Substitutions in a minibinder against a phosphotyrosine protein phosphatase I domain-containing protein

The target is a phosphotyrosine protein phosphatase I domain-containing protein from Actinomycetota.

Target sequence: MNIVVVCTGNVARSVMLGYMLITLGEASGQDWRVRTGGTHAIEGSAMSSRTRTALETIEELAGHHFNAHRSHQIDDDDVAWADVVVAVEAAHVHFLRRHFAPATPKVVQLHQFVRFAALDGSLNDQLAGLAMIEPDAAFDIVDPAGADQEFYNACALELWELAQVFALLVGEETD

Starting binder sequence: MVKDARVLLDVTVPSPQNKPFAIRAVESLIGGKEKVSVYLYPKDDDGNVSDEPIVEFKDRDSKNLRKIFKQVLRTVRQ

The predicted pose of the binder on its target:
């Protein structure tokens, strides 16, 4: 399964969620590949230092090479490659639908996926069911940019909880 | 938690009606075998987790975690 994770700058929220999904996929024997991107990213930036510190508070994420991350502007190749595009804000969903209209059926808001995704069937069944569910800004993951370390840590914990639910919802039985 | 128990997940999930619930999954070693227990707790308006679960699956085969989690989540959505 090819997963694209999107936030605004690709230096905080999508980086956190990206490493979390890599970790959860590996831990459960899933064949997942993960890319991350931003709606308004500067190419080639490292993740923010507070993002890295926040990720380091989550023991399960140990062993990743966080310094290897470079920010990336979401593009047509990413969207075509993806089986699902996971955004953290309603505004990101609207951006992706406007700029990559053919990809609309595979773009989801993380919280809305967790709340409404079908419990049975394939990823395609889950995406079809979500087609009737509008993005909701009340369930945005708040951008930690400009806040203190404690806010970044809280953001990472919120994403870690949602990532675990997401992984259980999309994961396939292995063995 | 005793040394034989490990928290696998402890997450807040919203219902479609936007009511928060806590799901906790715990792995333990019972008779030399890894077992999983999954609990559903309502949360109040202040975010406090209830002392008593409203759904529990005790001492199940750990390979069934995903299936049991989905059964618990189905209850959240009712």
């Amino acid at each position: 399964m090819n997963i694209v994770v999107v936030c605004t700058g690709n230096v905080a929220r999508s980086v956190m969620l990206g490493y979390m999904l890599i970790t959860l996929g590996e831990a459960s024997g899933q064949d997942w590949r993960v890319r991350t991107g931003g709606t308004h990213a500067i190419e080639g930036s490292a993740m923010s230092s507070r993002t890295r510190t926040a990720l380091e508070t989550i023991e399960e994420l140990a062993g990743h090479h966080f310094n290897a991350h470079r920010s990336h502007q979401i593009d047509d190749d990413d969207v075509a490659w993806a089986d699902v595009v996971v955004a953290v804000e309603a505004a990101h969903v609207h951006f992706l639908r406007r700029h990559f209209a053919p990809a609309t059926p595979k773009v989801v808001q993380l919280h809305q996926f967790v709340r409404f995704a079908a419990l049975d069937g394939s990823l395609n069944d889950q995406l079809a069911g979500l087609a009737m569910i509008e993005p909701d800004a009340a369930f945005d993951i708040v951008d930690p940019a400009g806040a203190d370390q404690e806010f970044y840590n809280a953001c990472a914990l919120e994403l870690w909880e949602l990532a675990q639910v997401f992984a259980l919802l999309v994961g396939e039985e292995t063995d | 938690m005793v040394k034989d128990a490990r928290v696998l997940l402890d997450v807040t999930v919203p219902s479609p009606q936007n009511k928060p619930f806590a799901i906790r999954a715990v792995e333990s070693l019972i008779g030399g075998k890894e077992k999983v227990s999954v609990y559903l707790y309502p949360k109040d308006d202040d975010g406090n987790v209830s002392d008593e679960p409203i759904v529990e699956f005790k001492d199940r085969d750990s390979k069934n975690l995903r299936k049991i989690f989905k059964q618990v989540l189905r209850t959240v959505r009712q």

All structures and binding outcomes described here are computed predictions, and none has been tested by experiment.

Round 1 introduces T12H, N18V and R77W into the starting binder, which serves as the template. In the binder's first strand, T12 forms a backbone hydrogen bond with target E161, and in the second, N18 rests against target F139. From the binder helix, R77 hydrogen-bonds to the backbone of target V114, R115 and A117 and lies against F116 and L119. Binding is evaluated for the combination, which is predicted to hurt it severely. H12 only grazes E161, V18 has no lasting contact, and W77 merely leans on R115. Binder P14 shifts from target R115 to H111. The lost hydrogen bonds are a plausible cause, but no single substitution can be blamed.

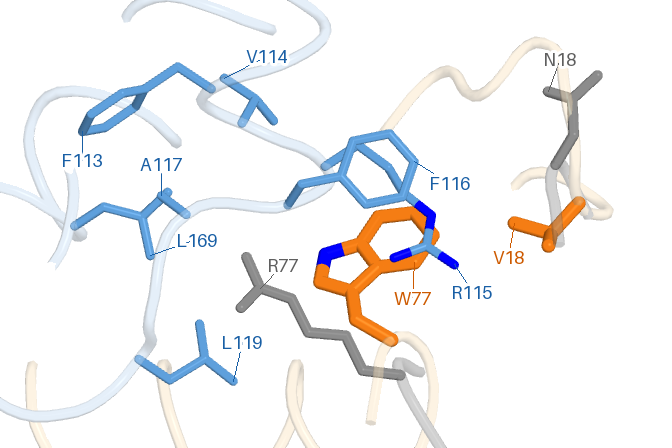
R77W and N18V near target V114, R115, F116, A117 and L119, with old side chains in gray, new ones in orange and target residues in blue. The close-ups each come from a single predicted structure, whose polar contacts are dashed; a bond that most other predictions lack is treated as absent in the text.

Round 2 combines S15L, P16N and R77D. Binder S15 lightly brushes target R115, P16 makes a backbone hydrogen bond to R115 and contacts F116, and R77 engages the segment from V114 to L119. Should the binder carry these substitutions, its predicted affinity will fall sharply. No reliable bound arrangement emerges. Aspartate is short and cannot donate hydrogen bonds to backbone carbonyls as arginine does, although the other substitutions may also contribute.

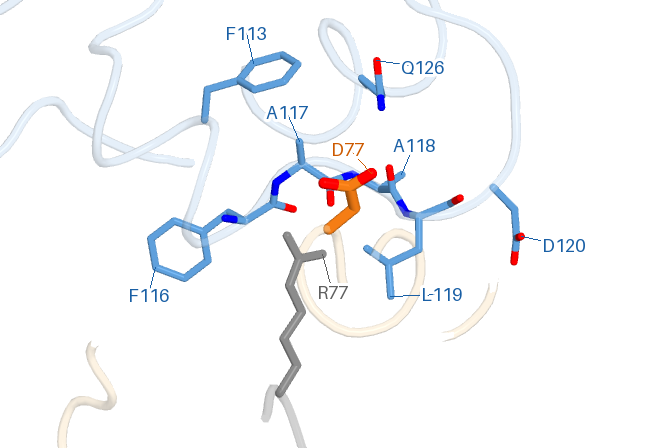
R77D, with the variant laid onto the template's pose, near target F116, A117, L119 and D120.

Round 3 tests D10S, V11K and L73I. Binder D10 is at the edge of target E161, V11 sits against the target helix at E161, Q164 and V165, and L73 contacts target L119 and L169. Carrying all three, the binder forms a predicted interaction far weaker than that of the template, and it cannot be placed with confidence. A charged lysine may fit poorly where valine meets V165, and isoleucine's branching may disturb the leucine contacts, but these effects are not separated.

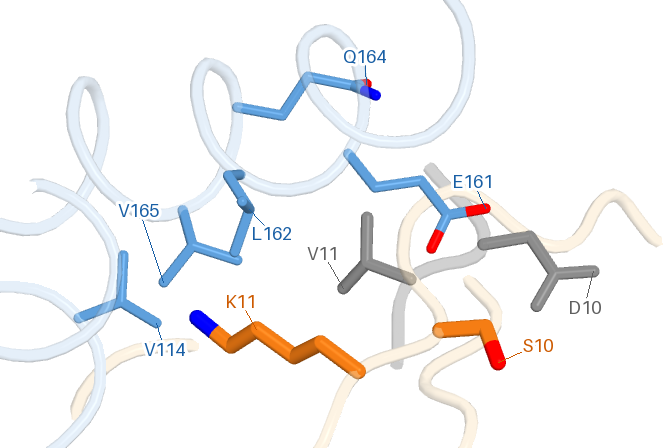
V11K and D10S, with the variant laid onto the template's pose, near target E161, Q164 and V165.

Round 4 makes the single substitution L9A, at a strand position that only skims target Q164 and L168. It leaves a much weaker binder in the prediction, with no dependable binding mode. So light a contact does not explain the size of the loss. The leucine may help hold the strand against the rest of the binder, or complete the nonpolar surface facing L168.

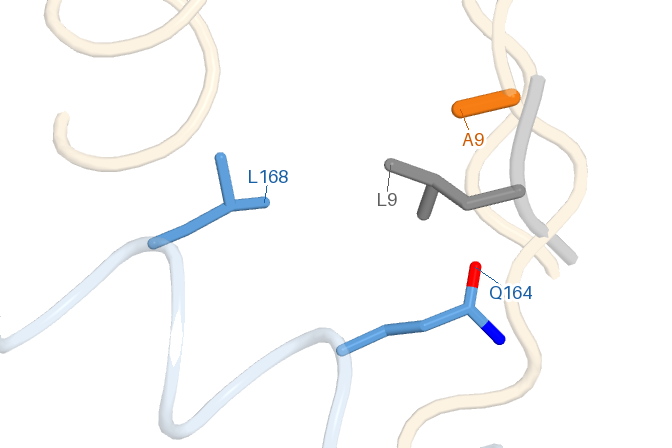
L9A beside target Q164 and L168.

Round 5 brings together L9R, D10E and K70N. Binder L9 and D10 lie at the margin of the target helix, while K70 hydrogen-bonds to the backbone of target L119. According to the structural model, the set greatly decreases binding, and the position of the binder becomes uncertain. Losing L9 could suffice, given round 4, and asparagine may also be too short to reach L119.

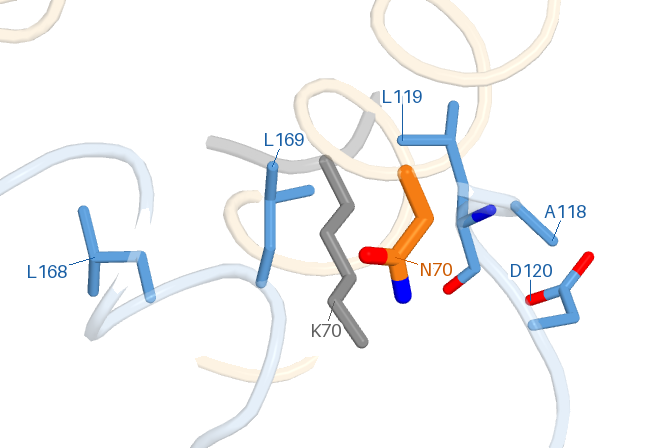
K70N, with the variant laid onto the template's pose, near target L119, D120, L168 and L169.

Round 6 examines R77W alone, replacing the arginine that bonds to the backbone of target V114, R115 and A117. In terms of binding, this presumably makes the binder far inferior to the template. No trustworthy complex is obtained. Tryptophan offers bulk but lacks the flexible reach and multiple donors of arginine, which suggests that this site calls for hydrogen bonding more than size.

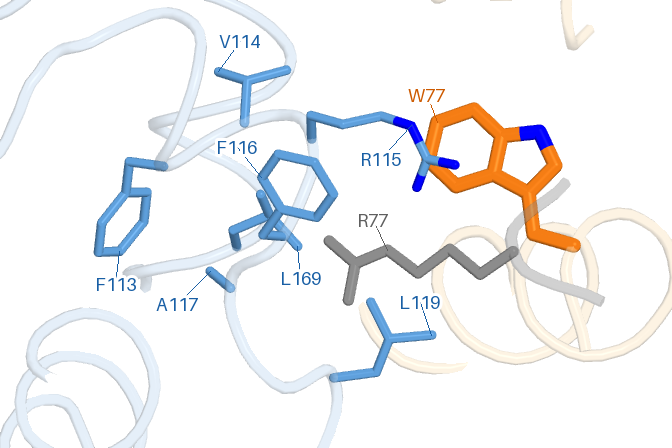
R77W beside target V114, R115, F116, A117 and L119.

Round 7 concerns N18E, where the binder's asparagine rests on target F139. Evaluation of this substitution predicts that it hurts binding. E18 keeps no steady contact, binder P16 loses its backbone hydrogen bond to target R115, and P14 moves against H111 and V114. Although R115 is nearby, no salt bridge forms. The longer, charged side chain may instead unsettle this part of the binder.

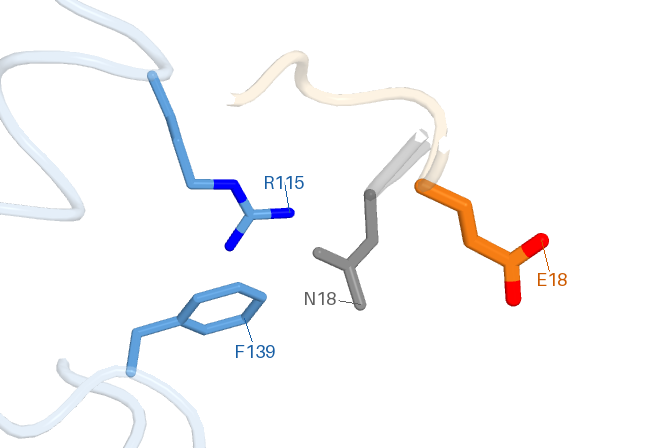
N18E near target R115 and F139.

Round 8 applies V7L, S15G and T75V. Neither V7 in the first strand nor T75 in the helix has a stable target contact, and S15 just reaches target R115. Should the binder carry this set, its affinity is expected to rise, and the variant becomes the template. The new residues engage the target no more than the old ones. Elsewhere, binder L9 settles onto target Q164 and L168, and K70 onto L169, while P16 lets go of R115 and F116, and N18 of F139. The gain seems indirect, perhaps arising from altered internal packing or the backbone freedom of glycine, and cannot be assigned to one substitution.

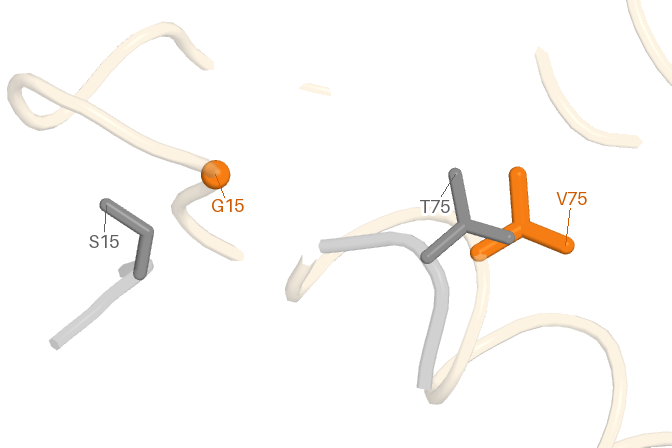
S15G and T75V, with no target residue close enough to be drawn.

Round 9 makes S28A in the binder's second strand, where the serine has no persistent contact with the target. With alanine, the binder forms a predicted interaction that roughly matches that of the template. A28 is likewise away from the interface, so the hydroxyl appears dispensable. The template is unchanged.

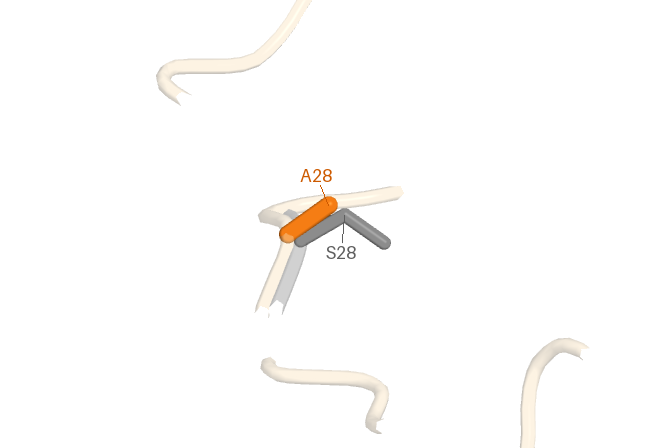
Binder S28A, with no target residue close enough to be drawn.

Round 10 combines D10N, L65Y and I68V. Binder D10 grazes target E161, L65 in the helix grazes target L168, and I68 makes no regular target contact. Together the substitutions leave a stronger binder in the prediction, and all are carried forward. Y65 now lies against L168, whereas N10 stays marginal and V68 stays out of contact. The aromatic ring may cover L168 more fully, and removing a negative charge near E161 may also help, but neither is tested alone.

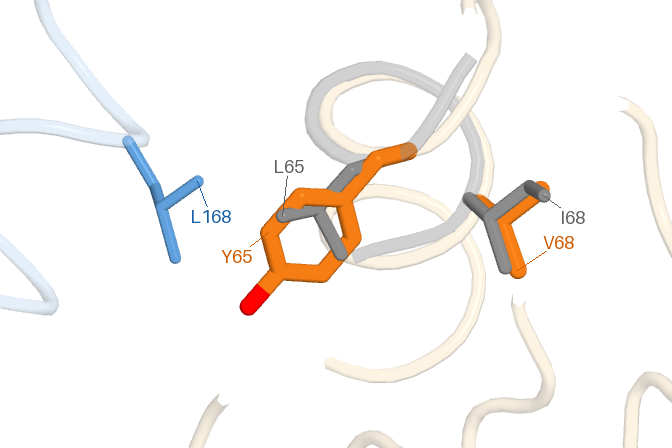
L65Y and I68V, shown with target L168.

Round 11 introduces P14Y at the end of the binder's first strand, where proline lies against target R115. According to the structural model, this increases binding, and Y14 joins the template. The tyrosine preserves the contact and adds a backbone hydrogen bond with R115. Proline has no amide hydrogen and restricts the chain, so its removal may matter more than the ring that replaces it.

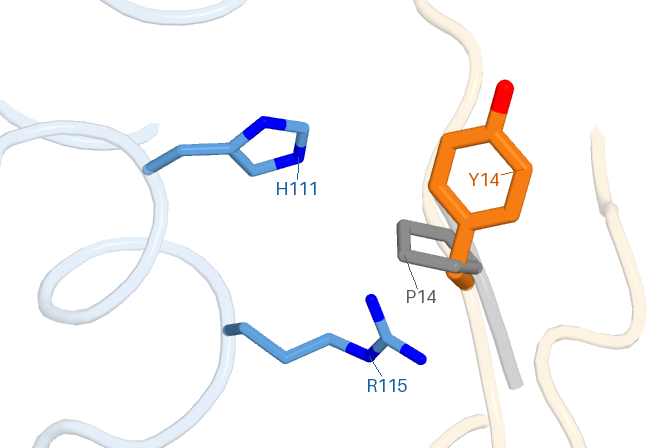
P14Y beside target H111 and R115.

Round 12 tests F69L in the binder helix, where phenylalanine covers target V165 and L168. In binding terms, the substitution presumably makes the binder inferior to the template. L69 retains L168 but no longer reaches V165, and binder Y65 also loses its contact with L168. The larger ring probably both spans this nonpolar patch and supports the neighboring tyrosine.

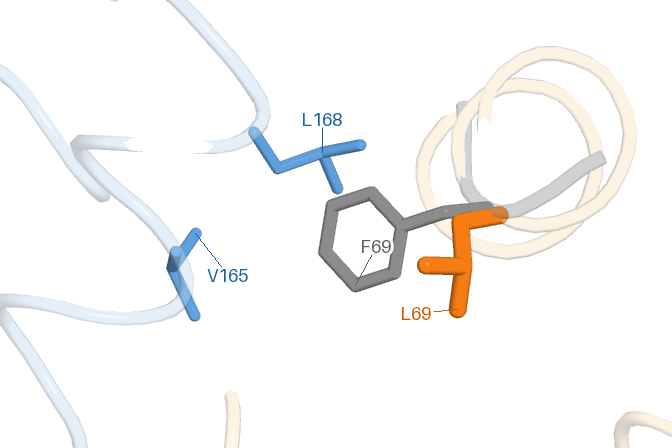
F69L beside target V165 and L168.

Round 13 makes G15L, replacing a binder glycine that has only slight contact with target R115. Binding is evaluated for this variant, and the leucine is predicted to hurt it badly. L15 gains a backbone hydrogen bond to R115, but Y14 loses its own. The exchange alone hardly accounts for so large a drop. A bulky side chain may distort the local backbone, which would also be consistent with round 2, where S15L is among the substitutions.

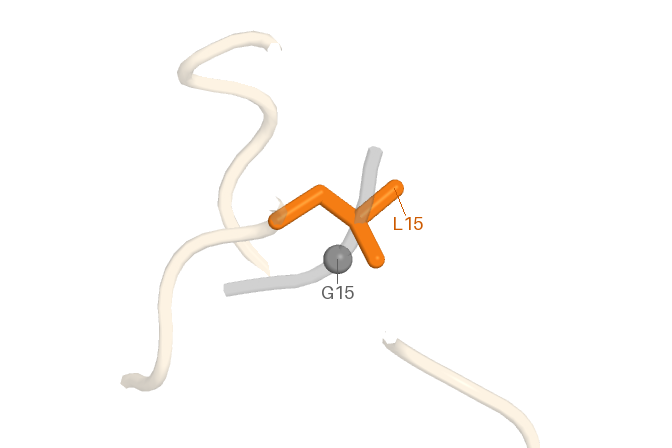
G15L, with no target residue close enough to be drawn.

Round 14 tries R66V in the binder helix. The arginine hydrogen-bonds to the backbone of target L168, G171 and E172, and rests against L168, G171 and E173. Should the binder carry valine here, its predicted affinity will hold about steady. V66 keeps only the contact with E173, and the template retains R66. These bonds involve the target's C-terminal tail, which may be too mobile and exposed for them to contribute much.

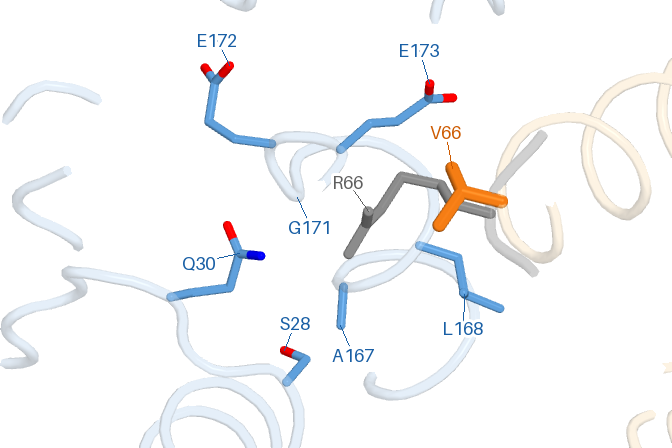
R66V near target L168, G171, E172 and E173.

Round 15 examines L8N, at a binder strand position that only brushes target Q164. Carrying asparagine, the binder forms a computed interaction weaker than that of the template. N8 brushes Q164 just as lightly, so the contacts offer no explanation. Asparagine is less suited to strands than leucine and might destabilize the one that presents L9 and V11.

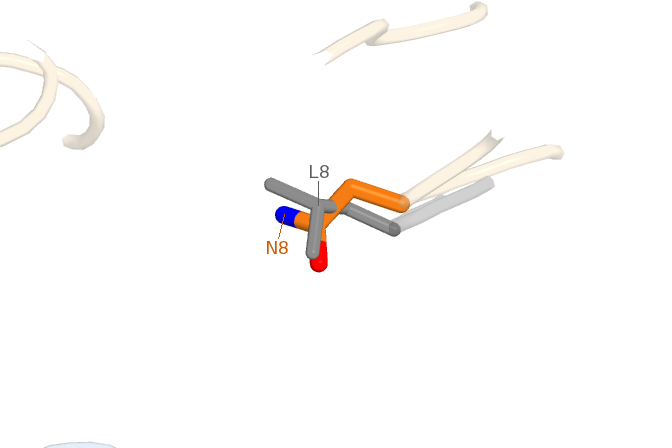
L8N, with no target residue close enough to be drawn.

Round 16 groups N18G, R74E and R77K. In the current template, binder N18 hydrogen-bonds to target R115, R74 lies on L119 and forms a salt bridge with D120, and R77 keeps its bonds to the V114, R115 and A117 backbone. The combination leaves a weaker binder by prediction. G18 scarcely reaches R115, E74 keeps L119 but loses the salt bridge, and Y14 loses its backbone bond. K77 bonds only to R115 and contacts L119 but not F116. Lysine thus seems an incomplete stand-in for arginine, though its share of the loss is unknown.

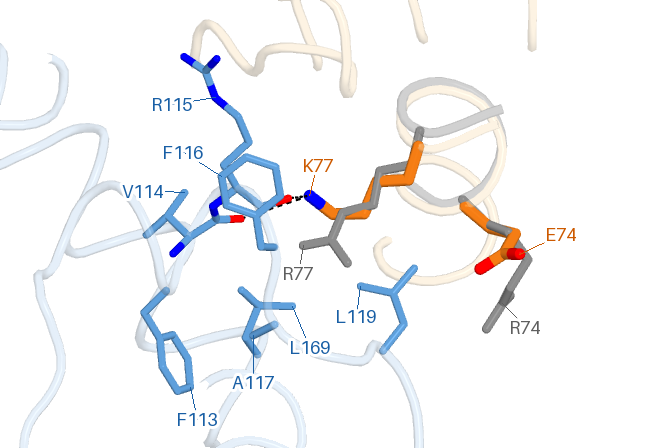
R77K and R74E near target V114, R115, F116, A117 and L119.

Round 17 makes Y14E, where the binder's tyrosine rests on target R115 and forms a backbone hydrogen bond with it. According to the structural model, binding is essentially unaffected, and Y14 stays in the template. E14 preserves both interactions and adds a hydrogen bond to target H111. That such different side chains perform alike supports the inference that the gain in round 11 comes mainly from the backbone.

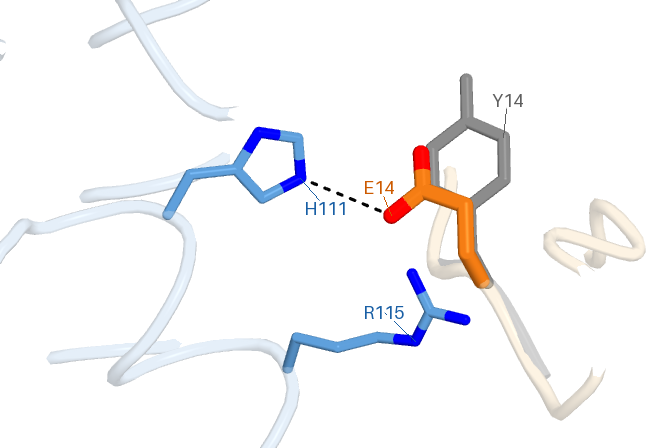
Y14E beside target H111 and R115.

Round 18 tests R74H, replacing the binder arginine that contacts target L119 and pairs with D120. In terms of binding, this presumably puts the binder on par with the template, and the substitution is not adopted. H74 still lies against L119 but forms no salt bridge. The ion pair therefore appears to add little, perhaps because it is exposed to solvent.

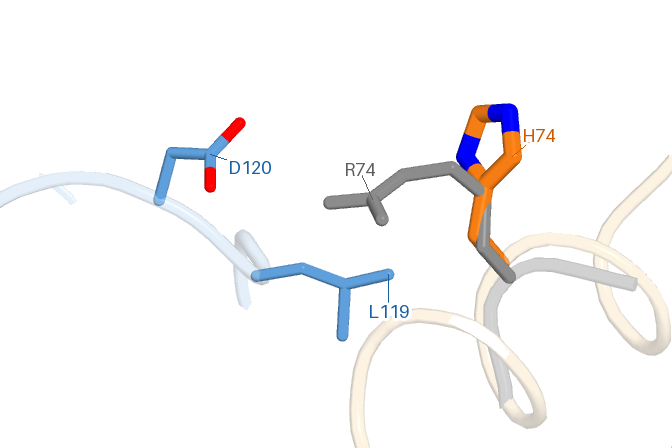
R74H beside target L119 and D120.

The best design is the template from round 11, which carries V7L, D10N, P14Y, S15G, L65Y, I68V and T75V. It is predicted to bind far better than the starting binder, and its interface is modelled with confidence.

Final binder sequence: MVKDARLLLNVTVYGPQNKPFAIRAVESLIGGKEKVSVYLYPKDDDGNVSDEPIVEFKDRDSKNYRKVFKQVLRVVRQ

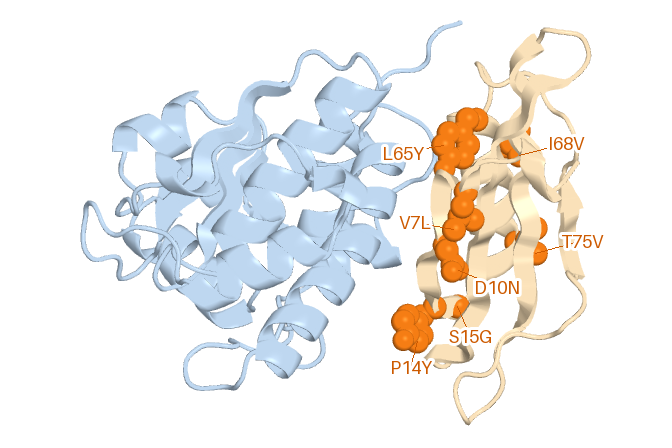
The whole final complex, with the target in pale blue, the binder in pale orange and the side chains that differ from the start as orange spheres.

The predictions favor a binder that engages two neighboring target surfaces. The helix bearing target E161, Q164, V165 and L168 is best met by nonpolar side chains, notably leucine at binder position 9 and phenylalanine at 69. V11 and Y65 add to this cover and T12 supplies a backbone hydrogen bond, though these are tested only in combinations. The target segment from V114 to L119 favors arginine at binder position 77, bonding to its backbone, with K70, L73 and R74 gathered around L119. Near target R115, the preferred binder has a residue able to form a backbone hydrogen bond at 14, where tyrosine and glutamate both serve, followed by glycine at 15 and asparagine at 18.

The predictions disfavor replacing binder R77, trimming L9 or F69, and placing leucine at 15, asparagine at 8 or glutamate at 18. Positions 66 and 74 are more tolerant, each giving up its polar bonds to the target at little predicted cost.